# Mutating a helical minibinder against UPF0122 protein BN85306380

The target is the UPF0122 protein BN85306380 from Mycoplasmatota, and the sequence used here may be one domain of it.

Target sequence: MDTLEKNQRLNALYSIYQDLLTEKQRLYFNAYYLDDYSLQEVATLFQVSRNAVFDQLKKTEEHLVKFEDVLKLNEQKEKRKAYLTSYFETKDTDYLIKLKEMDEI

The starting binder, 93 residues long: MKISEEYKIFFIVIRAELKERFIIKALKAKTPKEKLAVFKEALKEMEDIAKMLKEALKKVKGKDPEFEKFLEEELKELEKMAKELREAIKKLA

Here is the predicted structure of the unmutated complex.
Amino acid sequence: MDTLEKNQRLNALYSIYQDLLTEKQRLYFNAYYLDDYSLQEVATLFQVSRNAVFDQLKKTEEHLVKFEDVLKLNEQKEKRKAYLTSYFETKDTDYLIKLKEMDEI
Amino acid sequence: MKISEEYKIFFIVIRAELKERFIIKALKAKTPKEKLAVFKEALKEMEDIAKMLKEALKKVKGKDPEFEKFLEEELKELEKMAKELREAIKKLA
């Protein structure tokens, strides 16, 4: 997975799971991934070492991946998008049936 | 594409987004008081959507039997979820 794809995936997971992170984890993630601060700039902003920022970002990434491994909410969102796209491309109503069935008990 | 199919997609997506959002809020809630607040909020939003579905049903009654049936099924599913939430709220209260 290249750097662009990794960042896109992490941002997608963050949009879903950010409320499950600590405030510090969100602040560091926002500064680094959303506001494009370097590791050193984040370290200066929060008055910690560059290594502490790096370690906290890695821990945050691990938490986001773990939440997705358990909950699959991003996978489900992508699957809904795929069914909708396939429906609009083919007009095959089977895709609408599959979409409805994803969320039935 | 029929207009009823566009509305079916719309309601399916809204229900999925609501469910996803409240799963996260429920997992974030650590105390019974916090869980109670989340469940009451979810119930209110489900009741608001049910009201929208009932209004849509009134507008399409007798005009589009397939769409009418879809709206009835969506309302039934939403009311089932609301019933489960009411029972959970009662246990936490």
């Amino acid at each position: 997975m290249d750097t662009l794809e990794k960042n896109q995936r992490l941002n997608a997971l963050y949009s879903i799971y950010q409320d499950l992170l600590t405030e510090k984890q969100r602040l560091y993630f926002n500064a680094y991934y959303l506001d494009d601060y370097s590791l050193q700039e984040v370290a200066t902003l929060f008055q910690v070492s560059r290594n502490a920022v790096f370690d906290q970002l890695k821990k945050t990434e691990e938490h986001l991946v773990k939440f997705e491994d358990v909950l699959k909410l991003n996978e489900q969102k992508e699957k809904r998008k795929a069914y909708l796209t396939s429906y609009f491309e083919t007009k095959d109503t089977d895709y609408l049936i599959k979409l409805k069935e994803m969320d039935e008990i | 594409m029929k207009i009823s199919e566009e509305y079916k997609i719309f309601f399916i997506v809204i229900r999925a987004e609501l469910k996803e959002r409240f799963i996260i809020k429920a997992l974030k809630a650590k105390t019974p008081k916090e869980k109670l607040a989340v469940f009451k909020e979810a119930l209110k939003e489900m009741e608001d959507i049910a009201k929208m579905l009932k209004e849509a049903l009134k507008k399409v009654k007798g005009k589009d039997p397939e769409f009418e049936k879809f709206l009835e099924e969506e309302l039934k599913e939403l009311e089932k979820m609301a019933k489960e939430l009411r029972e959970a709220i009662k246990k936490l209260a």

The site on the target is mostly helical. It includes a hydrophobic group of Y17, L20, L71 and L73, a second group around L84, Y87, L96 and L99, and a largely charged stretch from K100 to the terminal I105.

Every structure and outcome described here is computed rather than measured, with each effect resting on how a predictive model rates the interface. Each candidate is made from the best design so far, called the reference, and compared with it. The first reference is the starting binder, which the prediction cannot place reliably on the target.

## Along the binder's first helix

The first candidate changes L to V at position 27, in helix 1, and comes out ahead in the prediction. The binder now takes a defined position, with V27 resting against target L20 and L71. Valine is hydrophobic like leucine but shorter, which may let the helix sit more comfortably against this patch. The candidate becomes the reference.

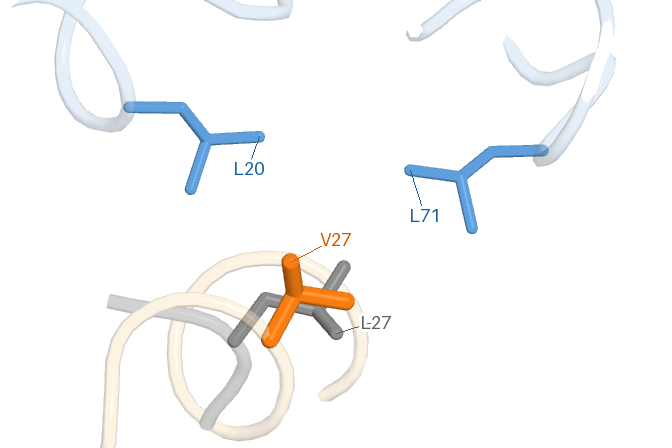
L to V at binder position 27 beside target L20 and L71, with the old side chain gray, the new one orange and target residues blue. These views use one predicted model apiece and draw its polar contacts as dashes; the text goes by what most predictions agree on, which may be fewer bonds.

Changing R to N at position 15 puts the next candidate far behind. In the reference, binder R15 hydrogen bonds to the backbone of target K100, whereas the asparagine version has no reliable placement. Asparagine can also donate hydrogen bonds, but it probably lacks the reach needed here.

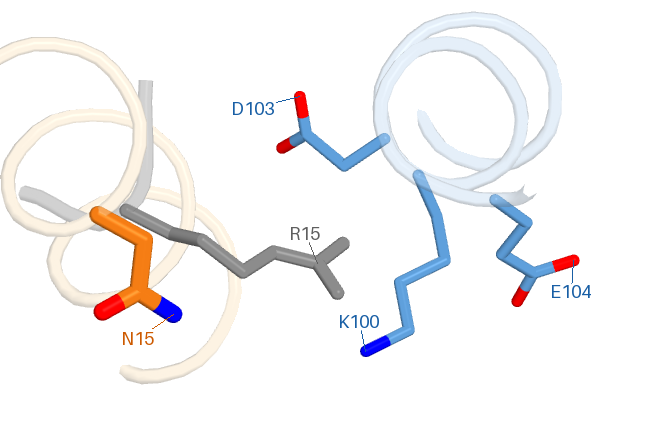
R to N at binder position 15, with target K100, D103 and E104.

With E to I at position 5, near the start of helix 1, the candidate comes out behind. Binder E5 hydrogen bonds to target Y87, which an isoleucine side chain cannot do. The modelled complex becomes uncertain, suggesting that this polar link helps locate the end of the helix.

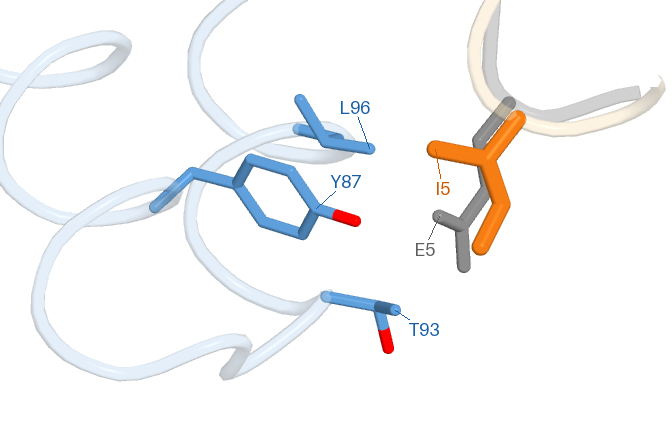
E to I at binder position 5, near target Y87, T93 and L96.

V to L at position 13 comes out ahead and is carried forward. Binder V13 has no consistent partner, while the longer leucine just reaches target L84. In helix 3, binder E84 also gains contact with target I105. The new leucine contact is light, so part of the benefit may come from a shift in how the whole binder sits.

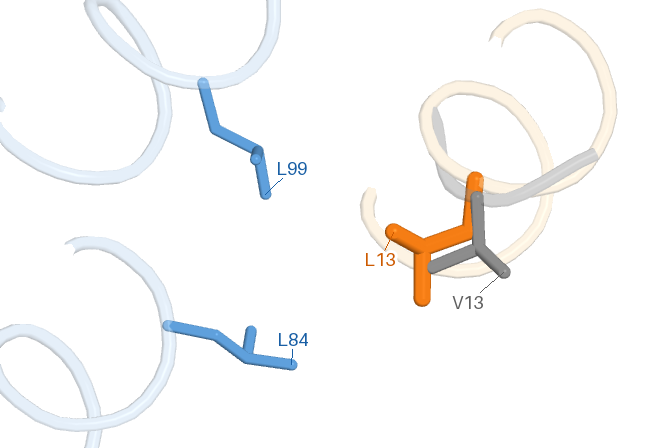
V to L at binder position 13, with target L84 and L99.

The prediction places A to R at position 16 far behind the new reference. Binder A16 lies against target R80, and with arginine there the binder no longer docks convincingly. A long, positive side chain could both crowd this spot and repel the target's arginine.

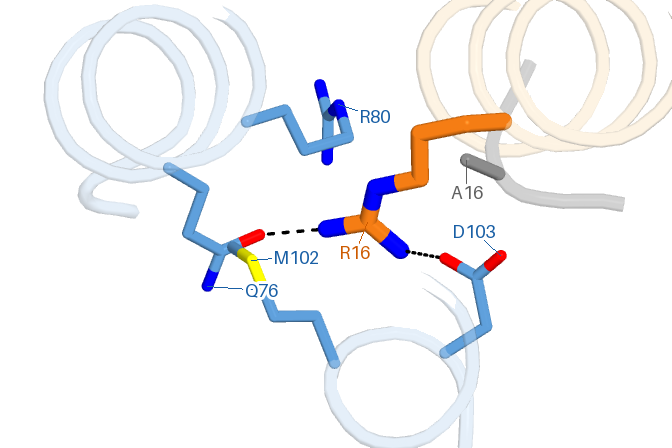
A to R at binder position 16, among target Q76, R80, M102 and D103.

A candidate with E to G at position 5 comes out far behind. Glycine gives up the hydrogen bond to target Y87, and binder R15 loses its backbone hydrogen bond, which in this reference goes to target D103. A new salt bridge from binder E20 to target K77 does not compensate. Glycine may also loosen the helix, which would explain why it fares worse than isoleucine did.

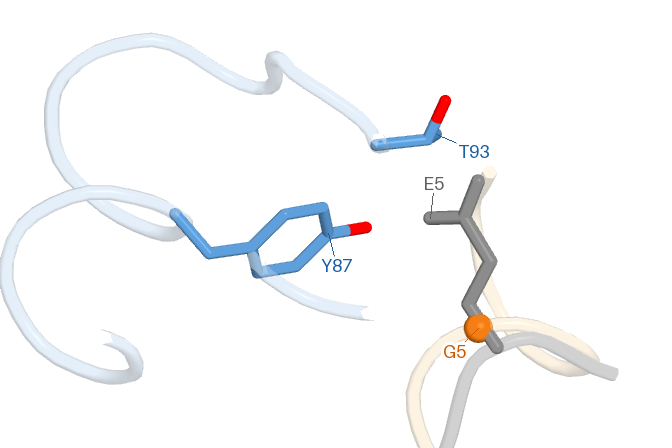
E to G at binder position 5, with target Y87 and T93.

The next candidate combines R to H at position 15, K to Y at position 19 and V to W at position 27, and it falls far behind. In the reference, binder R15 and K19 engage target D103, the lysine through a salt bridge, while V27 meets target L20 and L71. No dependable complex is predicted after the mutations. Lost positive charge and the bulk of tryptophan are both plausible causes, but they cannot be separated.

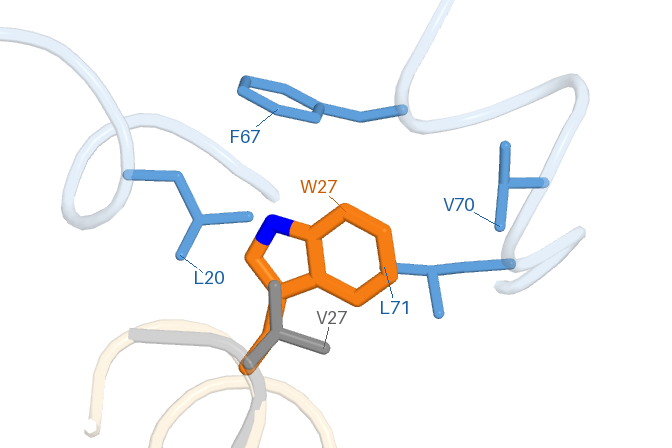
V to W at binder position 27, with target L20, F67, V70 and L71.

A to I at position 16 comes out far behind in the prediction. Alanine's contact with target R80 gives way to an uncertain binder placement, as it did with arginine. Since isoleucine is uncharged, a shortage of room is the simplest explanation covering both mutations.

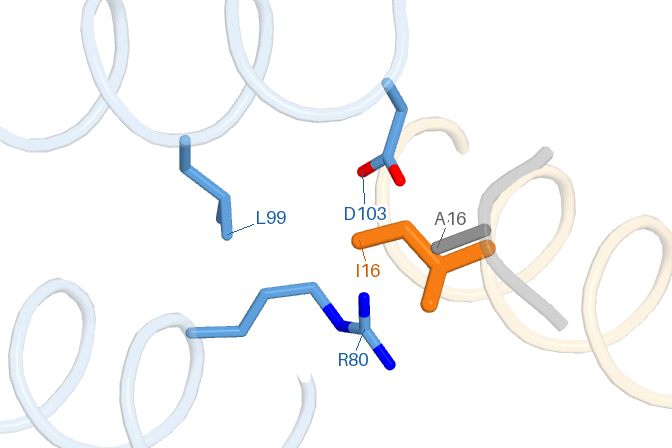
A to I at binder position 16, beside target R80, L99 and D103.

## The target's C terminus and the patch around its L20

In helix 3, K to S at position 80 leaves the candidate behind the reference. Binder K80 lies against target I105, probably using the nonpolar part of its long side chain, and serine makes no lasting contact. Helix 1 is affected too: R15 loses its hydrogen bond to target D103, K19 its packing on that residue, and K28 its contact with target L20.

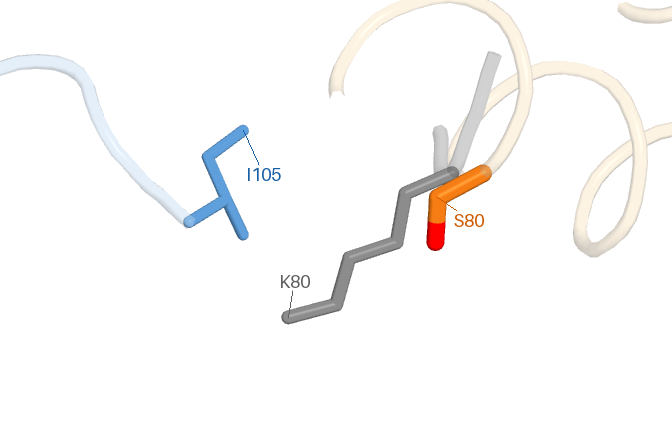
K to S at binder position 80, with target I105.

Mutating K to E at position 28 sends the candidate far behind. Binder K28, late in helix 1, leans on target L20, while the glutamate version cannot be placed with confidence. Target D19 is nearby, so repulsion between acidic side chains is a reasonable inference.

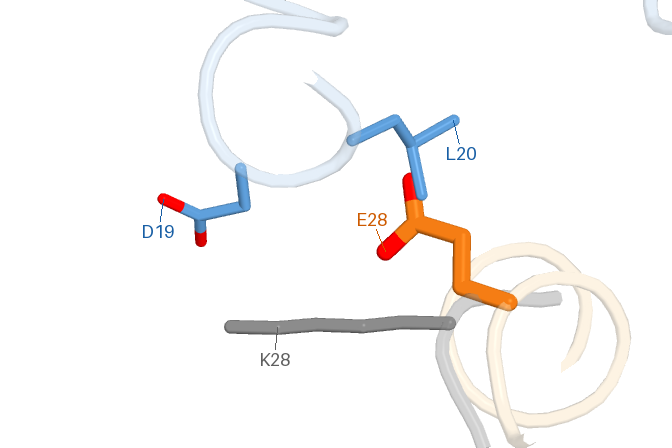
K to E at binder position 28, laid onto the earlier design's pose beside target D19 and L20.

Together, I to L at position 12 and V to L at position 27 come out behind. Binder L12 keeps isoleucine's contacts with target L99 and K100, but L27 holds only target L71 and lets go of L20. Binder M1 gains target Y87, while the R15 hydrogen bond and the packing of binder K19 and K28 disappear. The result agrees with the earlier preference for V27, though position 12 may contribute.

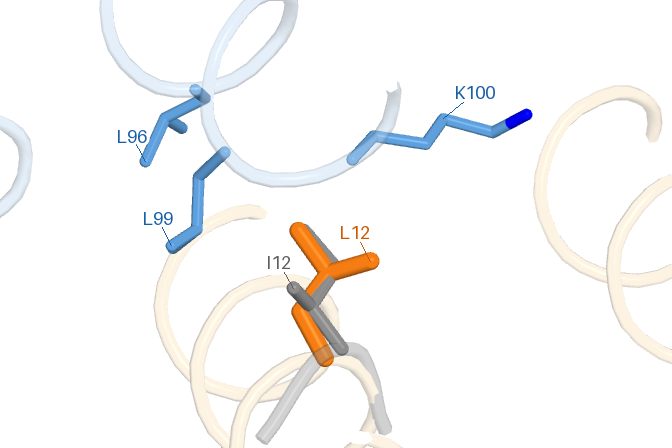
I to L at binder position 12, with target L96, L99 and K100.

Pairing K to A at position 28 with E to S at position 73 brings the candidate out ahead. Binder A28 only brushes target D19 and L20, and binder I9 loses contact with target L84. In helix 3, however, S73 hydrogen bonds to target K100, which the glutamate hardly touched. That bond could explain the gain, but neither mutation is tested alone. Both enter the reference.

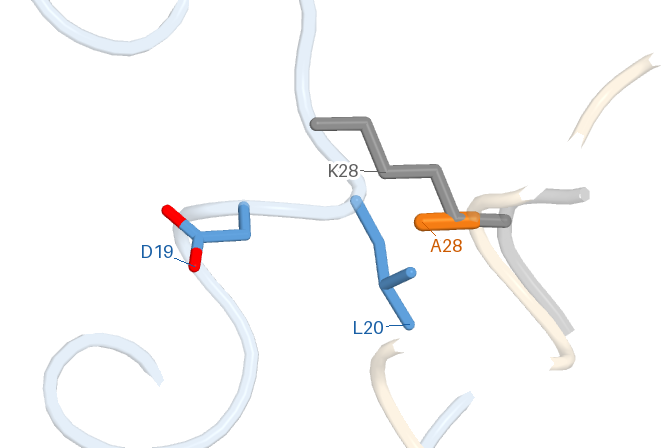
K to A at binder position 28, with target D19 and L20.

## Around target K100, D103 and E104

I to Y at position 12, combined with K to H at position 19, comes out far behind. Binder Y12 still meets target L99 and K100, but the shorter, mostly neutral H19 loses the salt bridge to target D103. Binder R15 takes up a bridge to D103 and moves its backbone hydrogen bond to target K100. Binder I9 regains target L84, while I23 leaves target L73. Either mutation could drive this rearrangement.

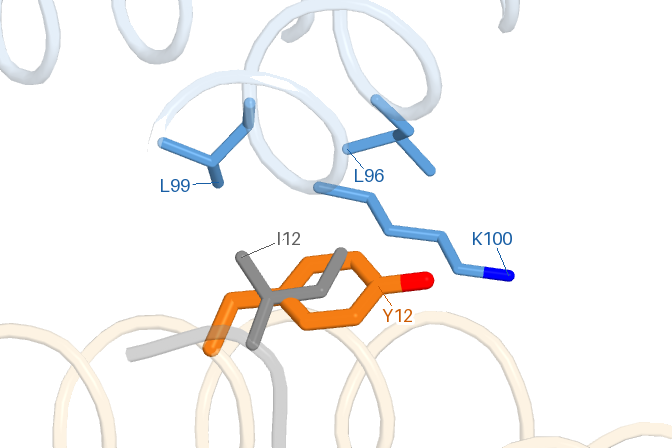
I to Y at binder position 12, with target L96, L99 and K100.

On its own, K to Y at position 19 lands far behind in the prediction. Tyrosine trades the salt bridge with target D103 for glancing contact with target L73 and Q76. Binder R15 and E77 lose their hydrogen bonds to the target backbone at D103 and I105, although binder I9 regains target L84. The lysine's charge pair appears to steady the surrounding polar network.

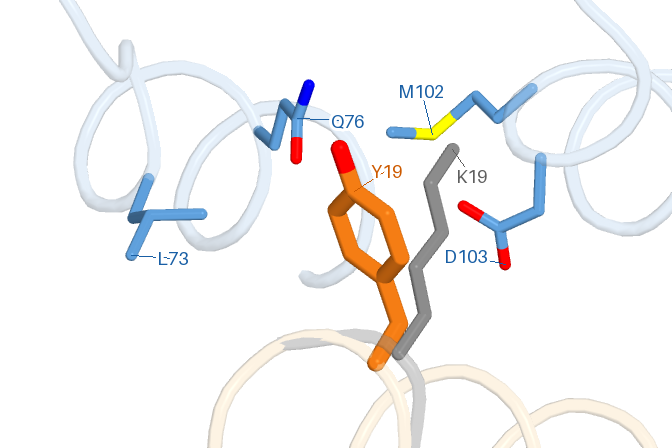
K to Y at binder position 19, among target L73, Q76, M102 and D103.

E to N at position 77 comes out about level with the reference. This helix 3 residue still lies against target E104 and hydrogen bonds to the backbone of target I105, now without a like charge beside E104. The relief may be offset by other shifts, as binder K19 approaches the positive target R80 and I9 replaces L13 against target L84. The reference keeps E77.

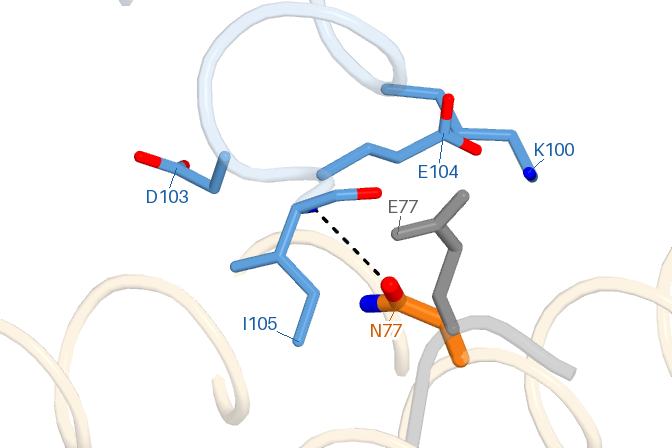
E to N at binder position 77, with target K100, D103, E104 and I105.

## The hydrophobic patches and their edges

The candidate carrying A to V at position 28 comes out far behind. Valine sits more fully against target D19 and L20 than alanine does, so the contacts do not explain the loss. Size alone is an unlikely cause, since the longer lysine was tolerated. Valine's branching close to the backbone may suit this helical position poorly.

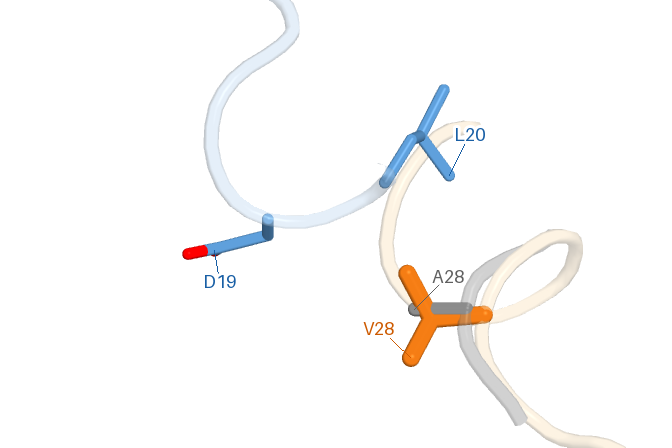
A to V at binder position 28, beside target D19 and L20.

With E to K at position 77 and M to I at position 81, the prediction puts the candidate far behind. Both helix 3 positions disengage, 77 from target E104 and I105, and 81 from I105. Binder R15 also loses its hydrogen bond to target D103, and K19 its packing there. Lysine looks complementary to target E104, yet no steady pairing forms. The responsibility of each mutation remains open.

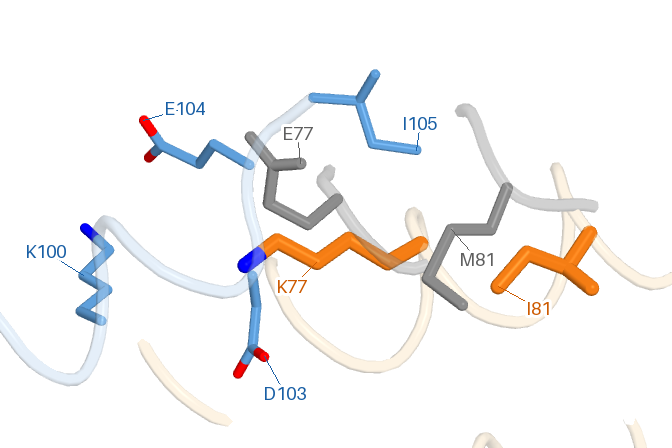
E to K at binder position 77 and M to I at position 81, with target K100, D103, E104 and I105.

R to Q at position 15 plus I to T at position 24 comes out far behind. In the reference, binder R15 bonds to the backbone of target D103 and I24 nestles among target Y17, L20 and L73. The candidate has no trustworthy placement. Glutamine removes charge and reach, and threonine brings a hydroxyl to a hydrophobic patch, so either could be costly.

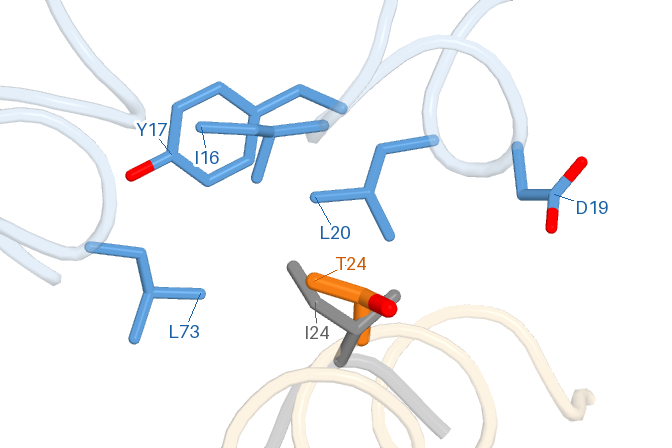
I to T at binder position 24, among target I16, Y17, D19, L20 and L73.

A candidate combining E to D at position 5, F to Y at position 39 and E to V at position 84 comes out ahead. Binder D5 keeps the hydrogen bond to target Y87 and adds packing against Y87 and target L96. Position 39, in helix 2, has no stable target contact before or after, and V84 gives up glutamate's contact with target I105. Binder I9 regains target L84, while A16 leaves target R80. A closer fit of the shorter acid is a plausible but unisolated cause. All three mutations are kept.

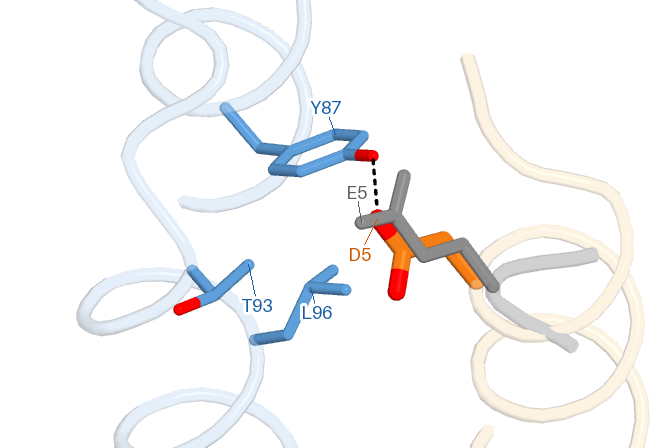
E to D at binder position 5, with target Y87, T93 and L96.

## The whole interface

That candidate is the best overall and comes out far ahead of the start, with a confidently predicted interface. It carries D5, L13, V27, A28, Y39, S73 and V84.

Final sequence: MKISDEYKIFFILIRAELKERFIIKAVAAKTPKEKLAVYKEALKEMEDIAKMLKEALKKVKGKDPEFEKFLESELKELEKMAKVLREAIKKLA

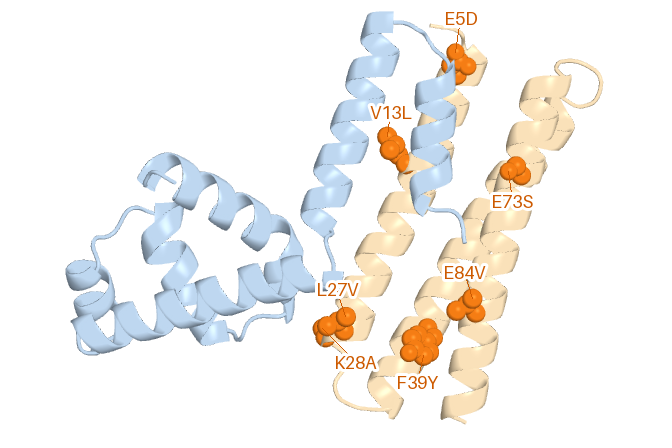
The final complex, with the target pale blue, the binder pale orange and side chains that differ from the start as orange spheres.

The predictions favor a first helix that spans both hydrophobic groups of the target. Binder I23, I24 and a compact V27 cover the patch formed by target Y17, L20, L71 and L73. Binder M1, I9, I12 and L13 cover the one formed by target L84, Y87, F88, L96 and L99, beside an acidic residue at binder position 5 that hydrogen bonds to target Y87.

At the target's C terminus, they favor long, positive side chains at binder positions 15 and 19, facing target D103. From helix 3, F70, S73 and E74 meet target K100 through packing, a hydrogen bond and a salt bridge. Glutamate or asparagine serves at binder position 77, and the long K80 and M81 rest against target I105.

For predicted binding, the changes to avoid are enlarging binder A16, placing glutamate or valine at position 28, removing the hydrogen bonding group at position 5, shortening R15 or K80, and replacing K19 with an aromatic residue.